# Nanobody design against a DUF1877 domain-containing protein

The target is a DUF1877 domain-containing protein from Burkholderiales.

Target sequence: MGMTASFVALTQETLEALKAAPETAADHFMAQIGGDAEDRVLDIDKAWHGLHFLMTHEAYGGGGPLSLPILGGTAIGDDMGYGAPRYLGAPQVKEAAEALAALPVDELRQRFKPAELEEAYIYPTGIWEDEGDEAFEYLAHWYAQLQLFYAAAAGRGDAMLLAIL

Starting nanobody, numbered sequentially along the chain: DVQLQESGGGSVQAGGSLTLSCTASGLINRILLMGWYRQAPGKERELIATIWGRGYTDYKDSVQGRFIITRDNTGDNTKSTVTLQMNRLKPEDTAVYYCNTASIGDSDKTWGQGTRVTVSS

All structures and binding changes here are computed predictions, not measurements.

## Variant 1: R30F, G53Y, G105W

Problem: With R30F, G53Y and G105W swapped in, does the binder's predicted hold change?

Solution: Yes, it loosens. In the parent, the best design so far, binder Arg30 (CDR1) grazes target Ala75, and Gly53 (CDR2) grazes Gly81 and Tyr82. Gly105 (CDR3) makes a backbone hydrogen bond with target Tyr60. The variant cannot be placed reliably; rings may crowd the glycine sites, but no single replacement can be blamed.

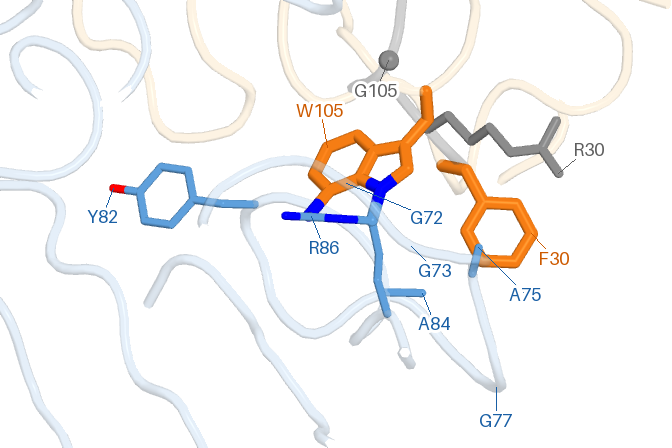
G105W and R30F near target Ala75, Tyr82, Ala84 and Arg86, with old side chains gray, new ones orange and target residues blue. In every panel, a dashed line is a polar contact in that particular model; the text counts only contacts that most of the models share.

## Variant 2: T57P, S103V, D106E

Problem: Would T57P, S103V and D106E make a stronger or weaker predicted binder?

Solution: Much stronger, and this becomes the parent. Binder position 57 (CDR2) still lacks steady contact, and 103 (CDR3) still only brushes target Tyr60. Glu106 loses the aspartate's backbone bond to target Gly61. Elsewhere, binder Asn29, Arg30 and Leu33 gain packing against Ala84, Ala75 and Tyr121 respectively, while Arg54 loses packing against Gly81. The loops may settle differently, though no replacement can be credited individually.

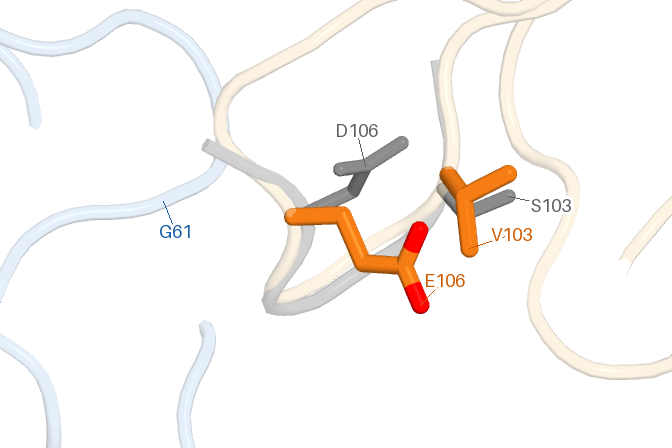
D106E and S103V, shown with target Gly61.

## Variant 3: W52M

Problem: Is W52M a predicted upgrade?

Solution: No, a large downgrade. Binder Trp52 (CDR2) packs against target Met3, His49, Tyr121 and Tyr123. Methionine keeps Met3 and Tyr123 and reaches Trp48, but loses the others. Binder Leu33 and Thr50 also release Tyr121. A broad, rigid ring probably supports this aromatic patch better than a flexible chain.

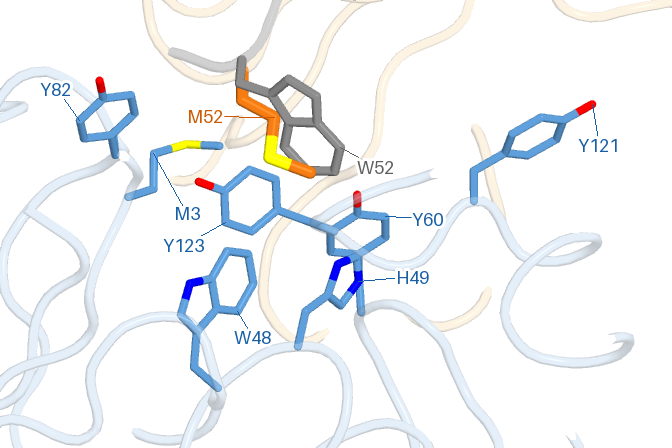
W52M among target Met3, Trp48, His49, Tyr121 and Tyr123.

## Variant 4: L33E

Problem: Is predicted binding impaired by L33E?

Solution: Yes, impaired. Binder Leu33 (CDR1) rests against target Tyr121, whereas glutamate packs against and hydrogen-bonds to Tyr60. Binder Trp52 gains contacts with Tyr60 and Thr125 but loses His49, and Thr50 loses its hydrogen bond to Tyr121. The new bonds apparently cannot compensate.

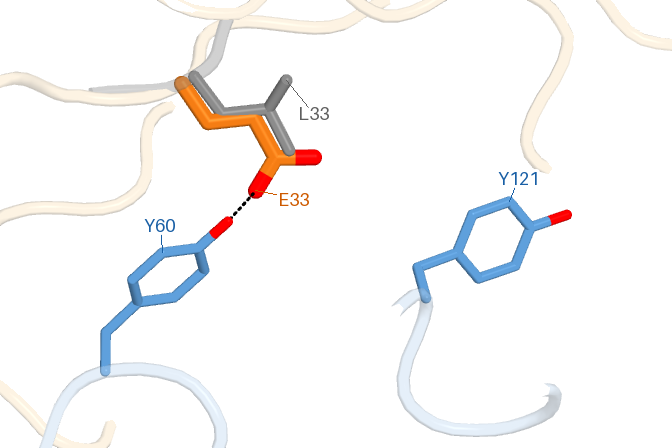
L33E with target Tyr60 and Tyr121.

## Variant 5: L33V

Problem: If we swap in L33V, does the modelled grip differ?

Solution: Yes, it weakens. Valine touches target Tyr60 instead of Tyr121, and binder Thr50 and Trp52 lose Tyr121 too. Being nonpolar seems insufficient here; leucine's reach may matter.

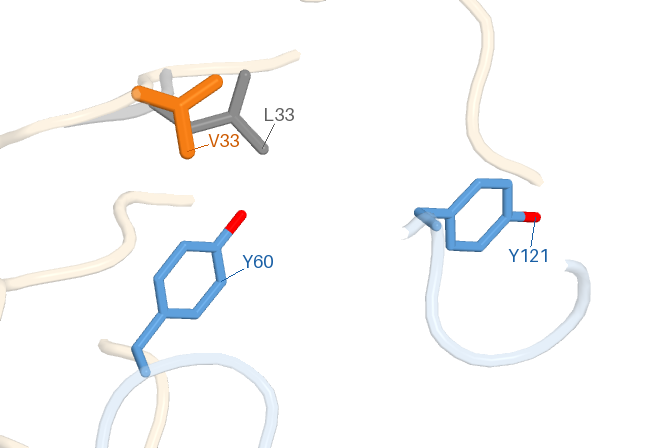
L33V beside target Tyr60 and Tyr121.

## Variant 6: Y56W

Problem: With Y56W, would you expect a stronger or weaker binder?

Solution: Much weaker, by prediction. Binder Tyr56 (CDR2) lies against target Met3, and tryptophan leaves no dependable pose. The larger ring may not fit.

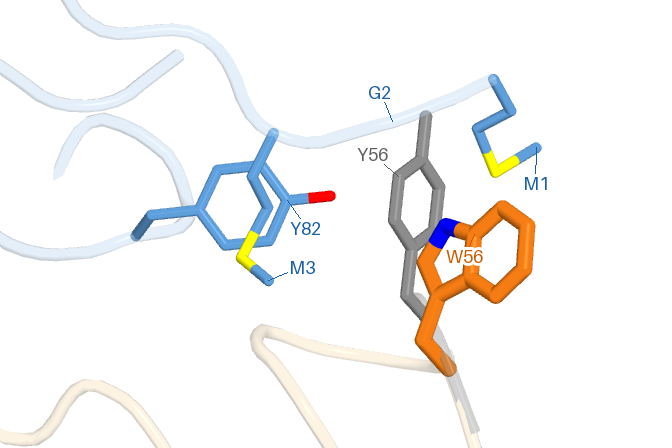
Y56W near target Met1, Gly2, Met3 and Tyr82.

## Variant 7: L33F, T50V, E106K

Problem: Do L33F, T50V and E106K add up to a computed upgrade?

Solution: No, a steep downgrade. In the parent, Leu33 and Thr50 (CDR2) engage target Tyr121, while Glu106 skims Tyr60 and Gly61. Valine lacks threonine's hydrogen-bonding hydroxyl, phenylalanine adds bulk, and lysine reverses a charge. With the pose uncertain, any could be responsible.

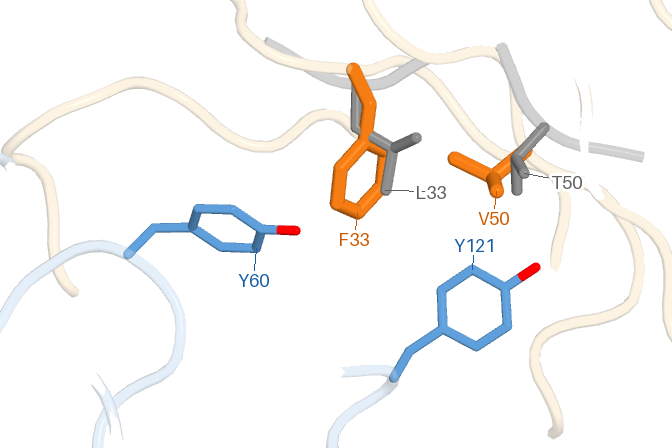
L33F and T50V with target Tyr60 and Tyr121.

## Variant 8: Y56D

Problem: Does Y56D impair modelled binding?

Solution: Yes, severely. Binder Asp56 trades packing against target Met3 for a hydrogen bond to Tyr82. Binder Arg54 gains contacts with Met80 and Gly81, but Leu33 and Thr50 lose Tyr121. Since tryptophan also fares poorly, the site may need a ring of about tyrosine's size.

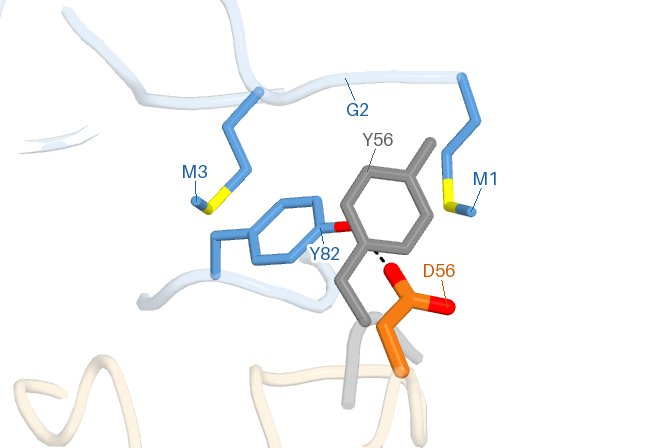
Y56D near target Met3 and Tyr82.

## Variant 9: N29R, Y56R, G105D

Problem: Do N29R, Y56R and G105D alter the predicted hold?

Solution: Yes, it drops sharply. The parent's Asn29 (CDR1) hydrogen-bonds to the backbone of target Gly77 and Ala84, Tyr56 meets Met3, and Gly105 bonds to Tyr60. No trustworthy pose emerges. Losing Tyr56 could suffice, given the earlier replacements there, but the effects cannot be separated.

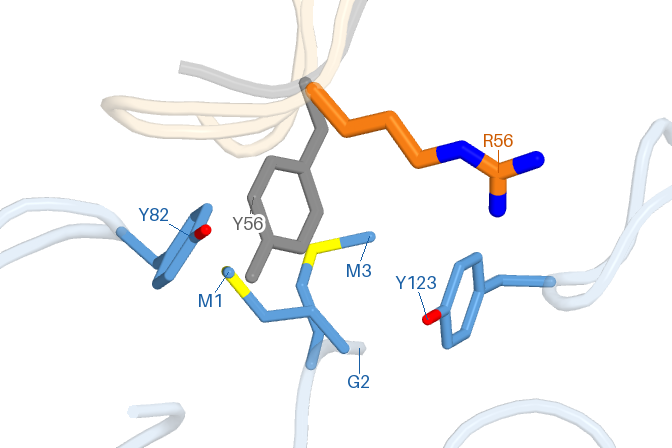
Y56R laid onto the parent's pose, near target Met3, Tyr82 and Tyr123.

## Variant 10: R54N, G105F, S107N

Problem: Would R54N, G105F and S107N strengthen or weaken computed binding?

Solution: Weaken it greatly. The parent's Arg54 (CDR2) forms a salt bridge with target Asp79, Gly105 bonds to Tyr60, and Ser107 (CDR3) hydrogen-bonds to Glu58. Asparagine cannot keep the salt bridge, and phenylalanine may crowd the backbone contact. The variant's placement is too uncertain to tell which matters.

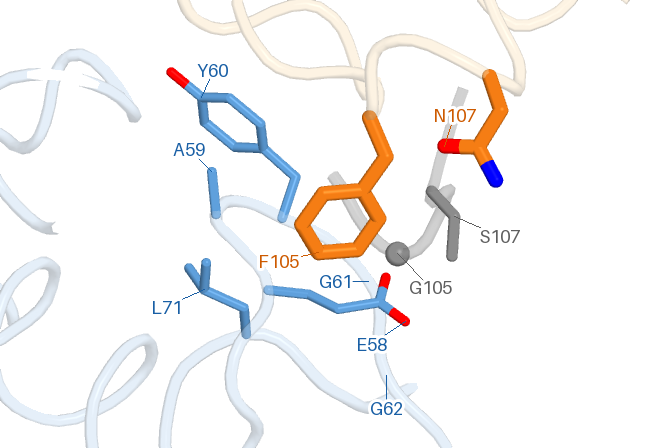
G105F and S107N laid onto the parent's pose, beside target Glu58, Tyr60, Gly61 and Gly62.

## Variant 11: L33M

Problem: Is L33M an upgrade in the model?

Solution: No, a major downgrade. Binder Met33 finds no stable contact. Thr50 loses target Tyr121 and Trp52 loses His49, although Arg54 gains packing against Gly81. Glutamate, valine and methionine all break the Thr50 bond, suggesting that leucine's particular shape holds this cluster together.

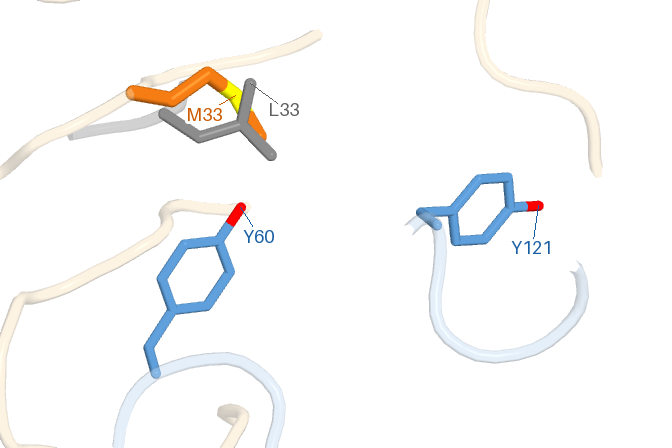
L33M with target Tyr60 and Tyr121.

## Variant 12: I104W

Problem: Is binding expected to suffer from I104W?

Solution: Yes, heavily. Binder Ile104 (CDR3) nestles against target Leu71 and Arg86. With tryptophan the model finds no convincing arrangement, perhaps because the site suits a more compact nonpolar group.

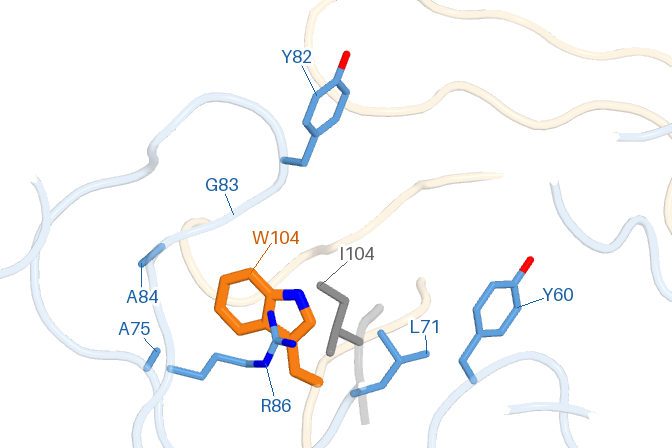
I104W among target Tyr60, Leu71, Ala84 and Arg86.

## Variant 13: A102R, E106S, S107P

Problem: With A102R, E106S and S107P, does the binder hold on differently in the prediction?

Solution: Yes, far less well. In the parent's CDR3, Ala102 sits against target Tyr60, Glu106 brushes Tyr60 and Gly61, and Ser107 bonds to Glu58. Arginine may be too large, and proline removes a hydroxyl and constrains the loop. Without a reliable pose, the cause stays open.

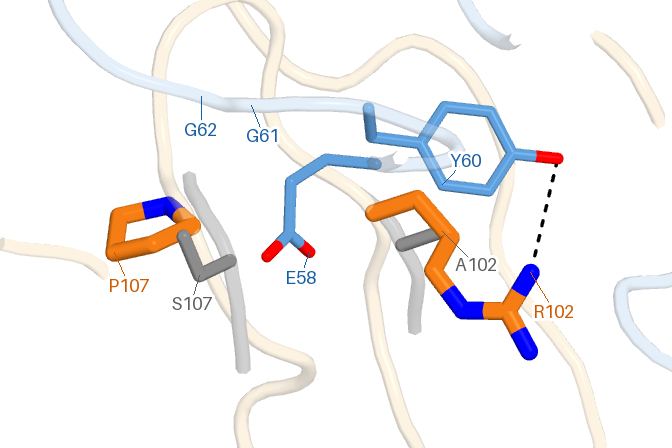
A102R and S107P near target Glu58, Tyr60, Gly61 and Gly62.

## Variant 14: R30M

Problem: Would you call R30M a stronger or weaker predicted binder?

Solution: Stronger, so it becomes the parent. Binder Arg30 packs against target Ala75; methionine keeps that and adds Ala84 and Arg86, although binder Asn73 loses a hydrogen bond to Asp79. A neutral, flexible chain plausibly fits better and avoids repulsion from Arg86. Phenylalanine was tried here only alongside other replacements, so its own effect is unknown.

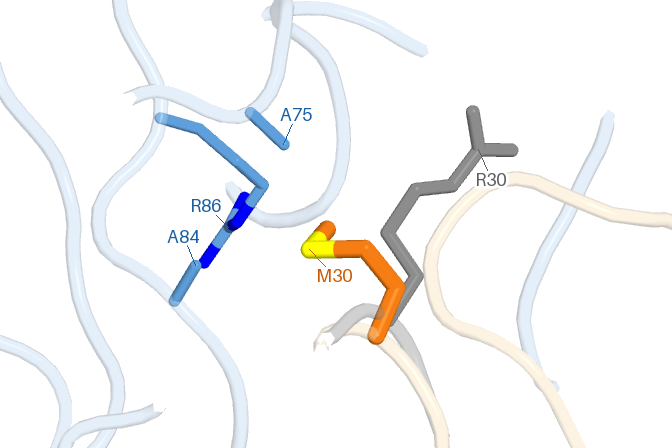
R30M beside target Ala75, Ala84 and Arg86.

## Variant 15: L32S

Problem: Does L32S count as a predicted upgrade?

Solution: No, a large downgrade. Binder Leu32 (CDR1) fills a hydrophobic patch formed by target Trp48, Tyr60, Tyr82 and Ile164. Small, polar serine probably leaves it unfilled, and the pose becomes unreliable.

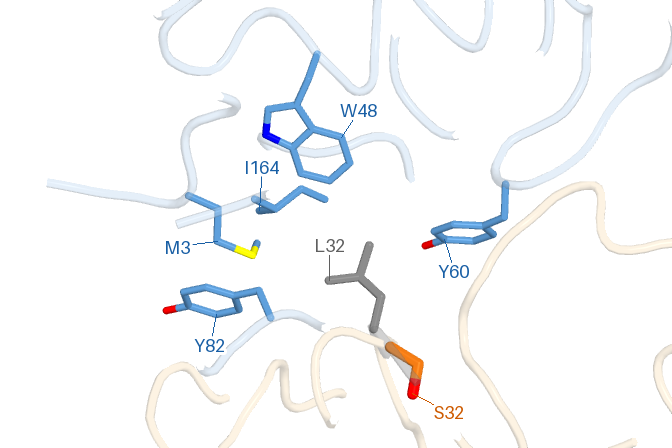
L32S laid onto the parent's pose, among target Trp48, Tyr60, Tyr82 and Ile164.

## Variant 16: D58Q

Problem: Is computed binding impaired by D58Q?

Solution: Not at all; it is enhanced, and the replacement is kept. Binder Gln58 (CDR2) hydrogen-bonds to target Tyr121 and Thr125, just as aspartate does, while Met30 loses Ala84. The contacts do not explain the gain, though a neutral amide may cost less to bury.

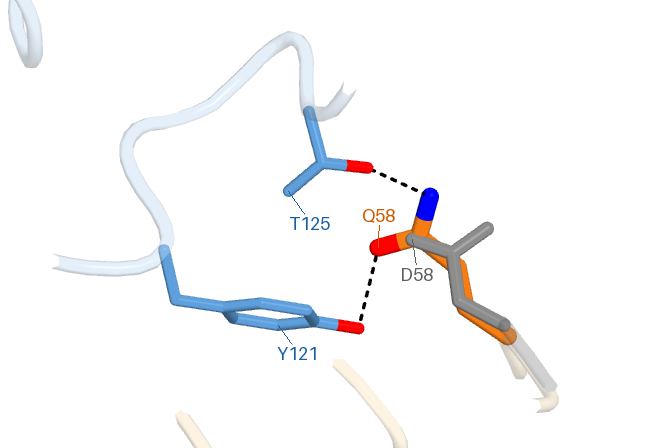
D58Q with target Tyr121 and Thr125.

## The resulting design

The best design carries R30M, T57P, D58Q, S103V and D106E. It has a confidently modelled interface and is predicted to bind far better than the start.

Final sequence: DVQLQESGGGSVQAGGSLTLSCTASGLINMILLMGWYRQAPGKERELIATIWGRGYPQYKDSVQGRFIITRDNTGDNTKSTVTLQMNRLKPEDTAVYYCNTAVIGESDKTWGQGTRVTVSS

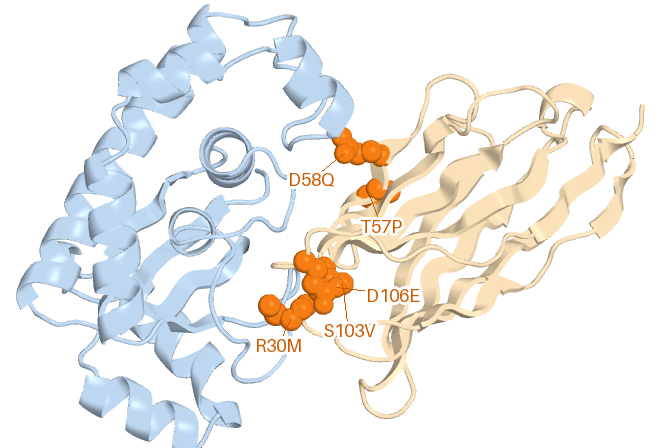
The whole complex, with the target pale blue, the binder pale orange and side chains that differ from the start as orange spheres.

## What this target wants

The predictions favor close-fitting nonpolar and aromatic side chains: binder Leu32 against target Trp48, Tyr60, Tyr82 and Ile164; Trp52 and Tyr56 against Met3 and Tyr123; and Met30 and Ile104 against Arg86 and its nonpolar neighbors.

Target Tyr121 appears central. The preferred binder meets it with Leu33, Leu47, Thr50 and Trp52, plus a neutral hydrogen-bonding Gln58.

The best design also retains binder Asn29, Arg54, Ala102, Gly105 and Ser107, which supply backbone bonds, a salt bridge to target Asp79, packing against Tyr60 and a hydrogen bond to Glu58. These were replaced only in combinations, so their individual importance is less certain.

The predictions disfavor shrinking binder positions 32 or 52, enlarging 56 or 104 to tryptophan, replacing Leu33 even conservatively, and trading the contacts with target Tyr121 for new hydrogen bonds elsewhere.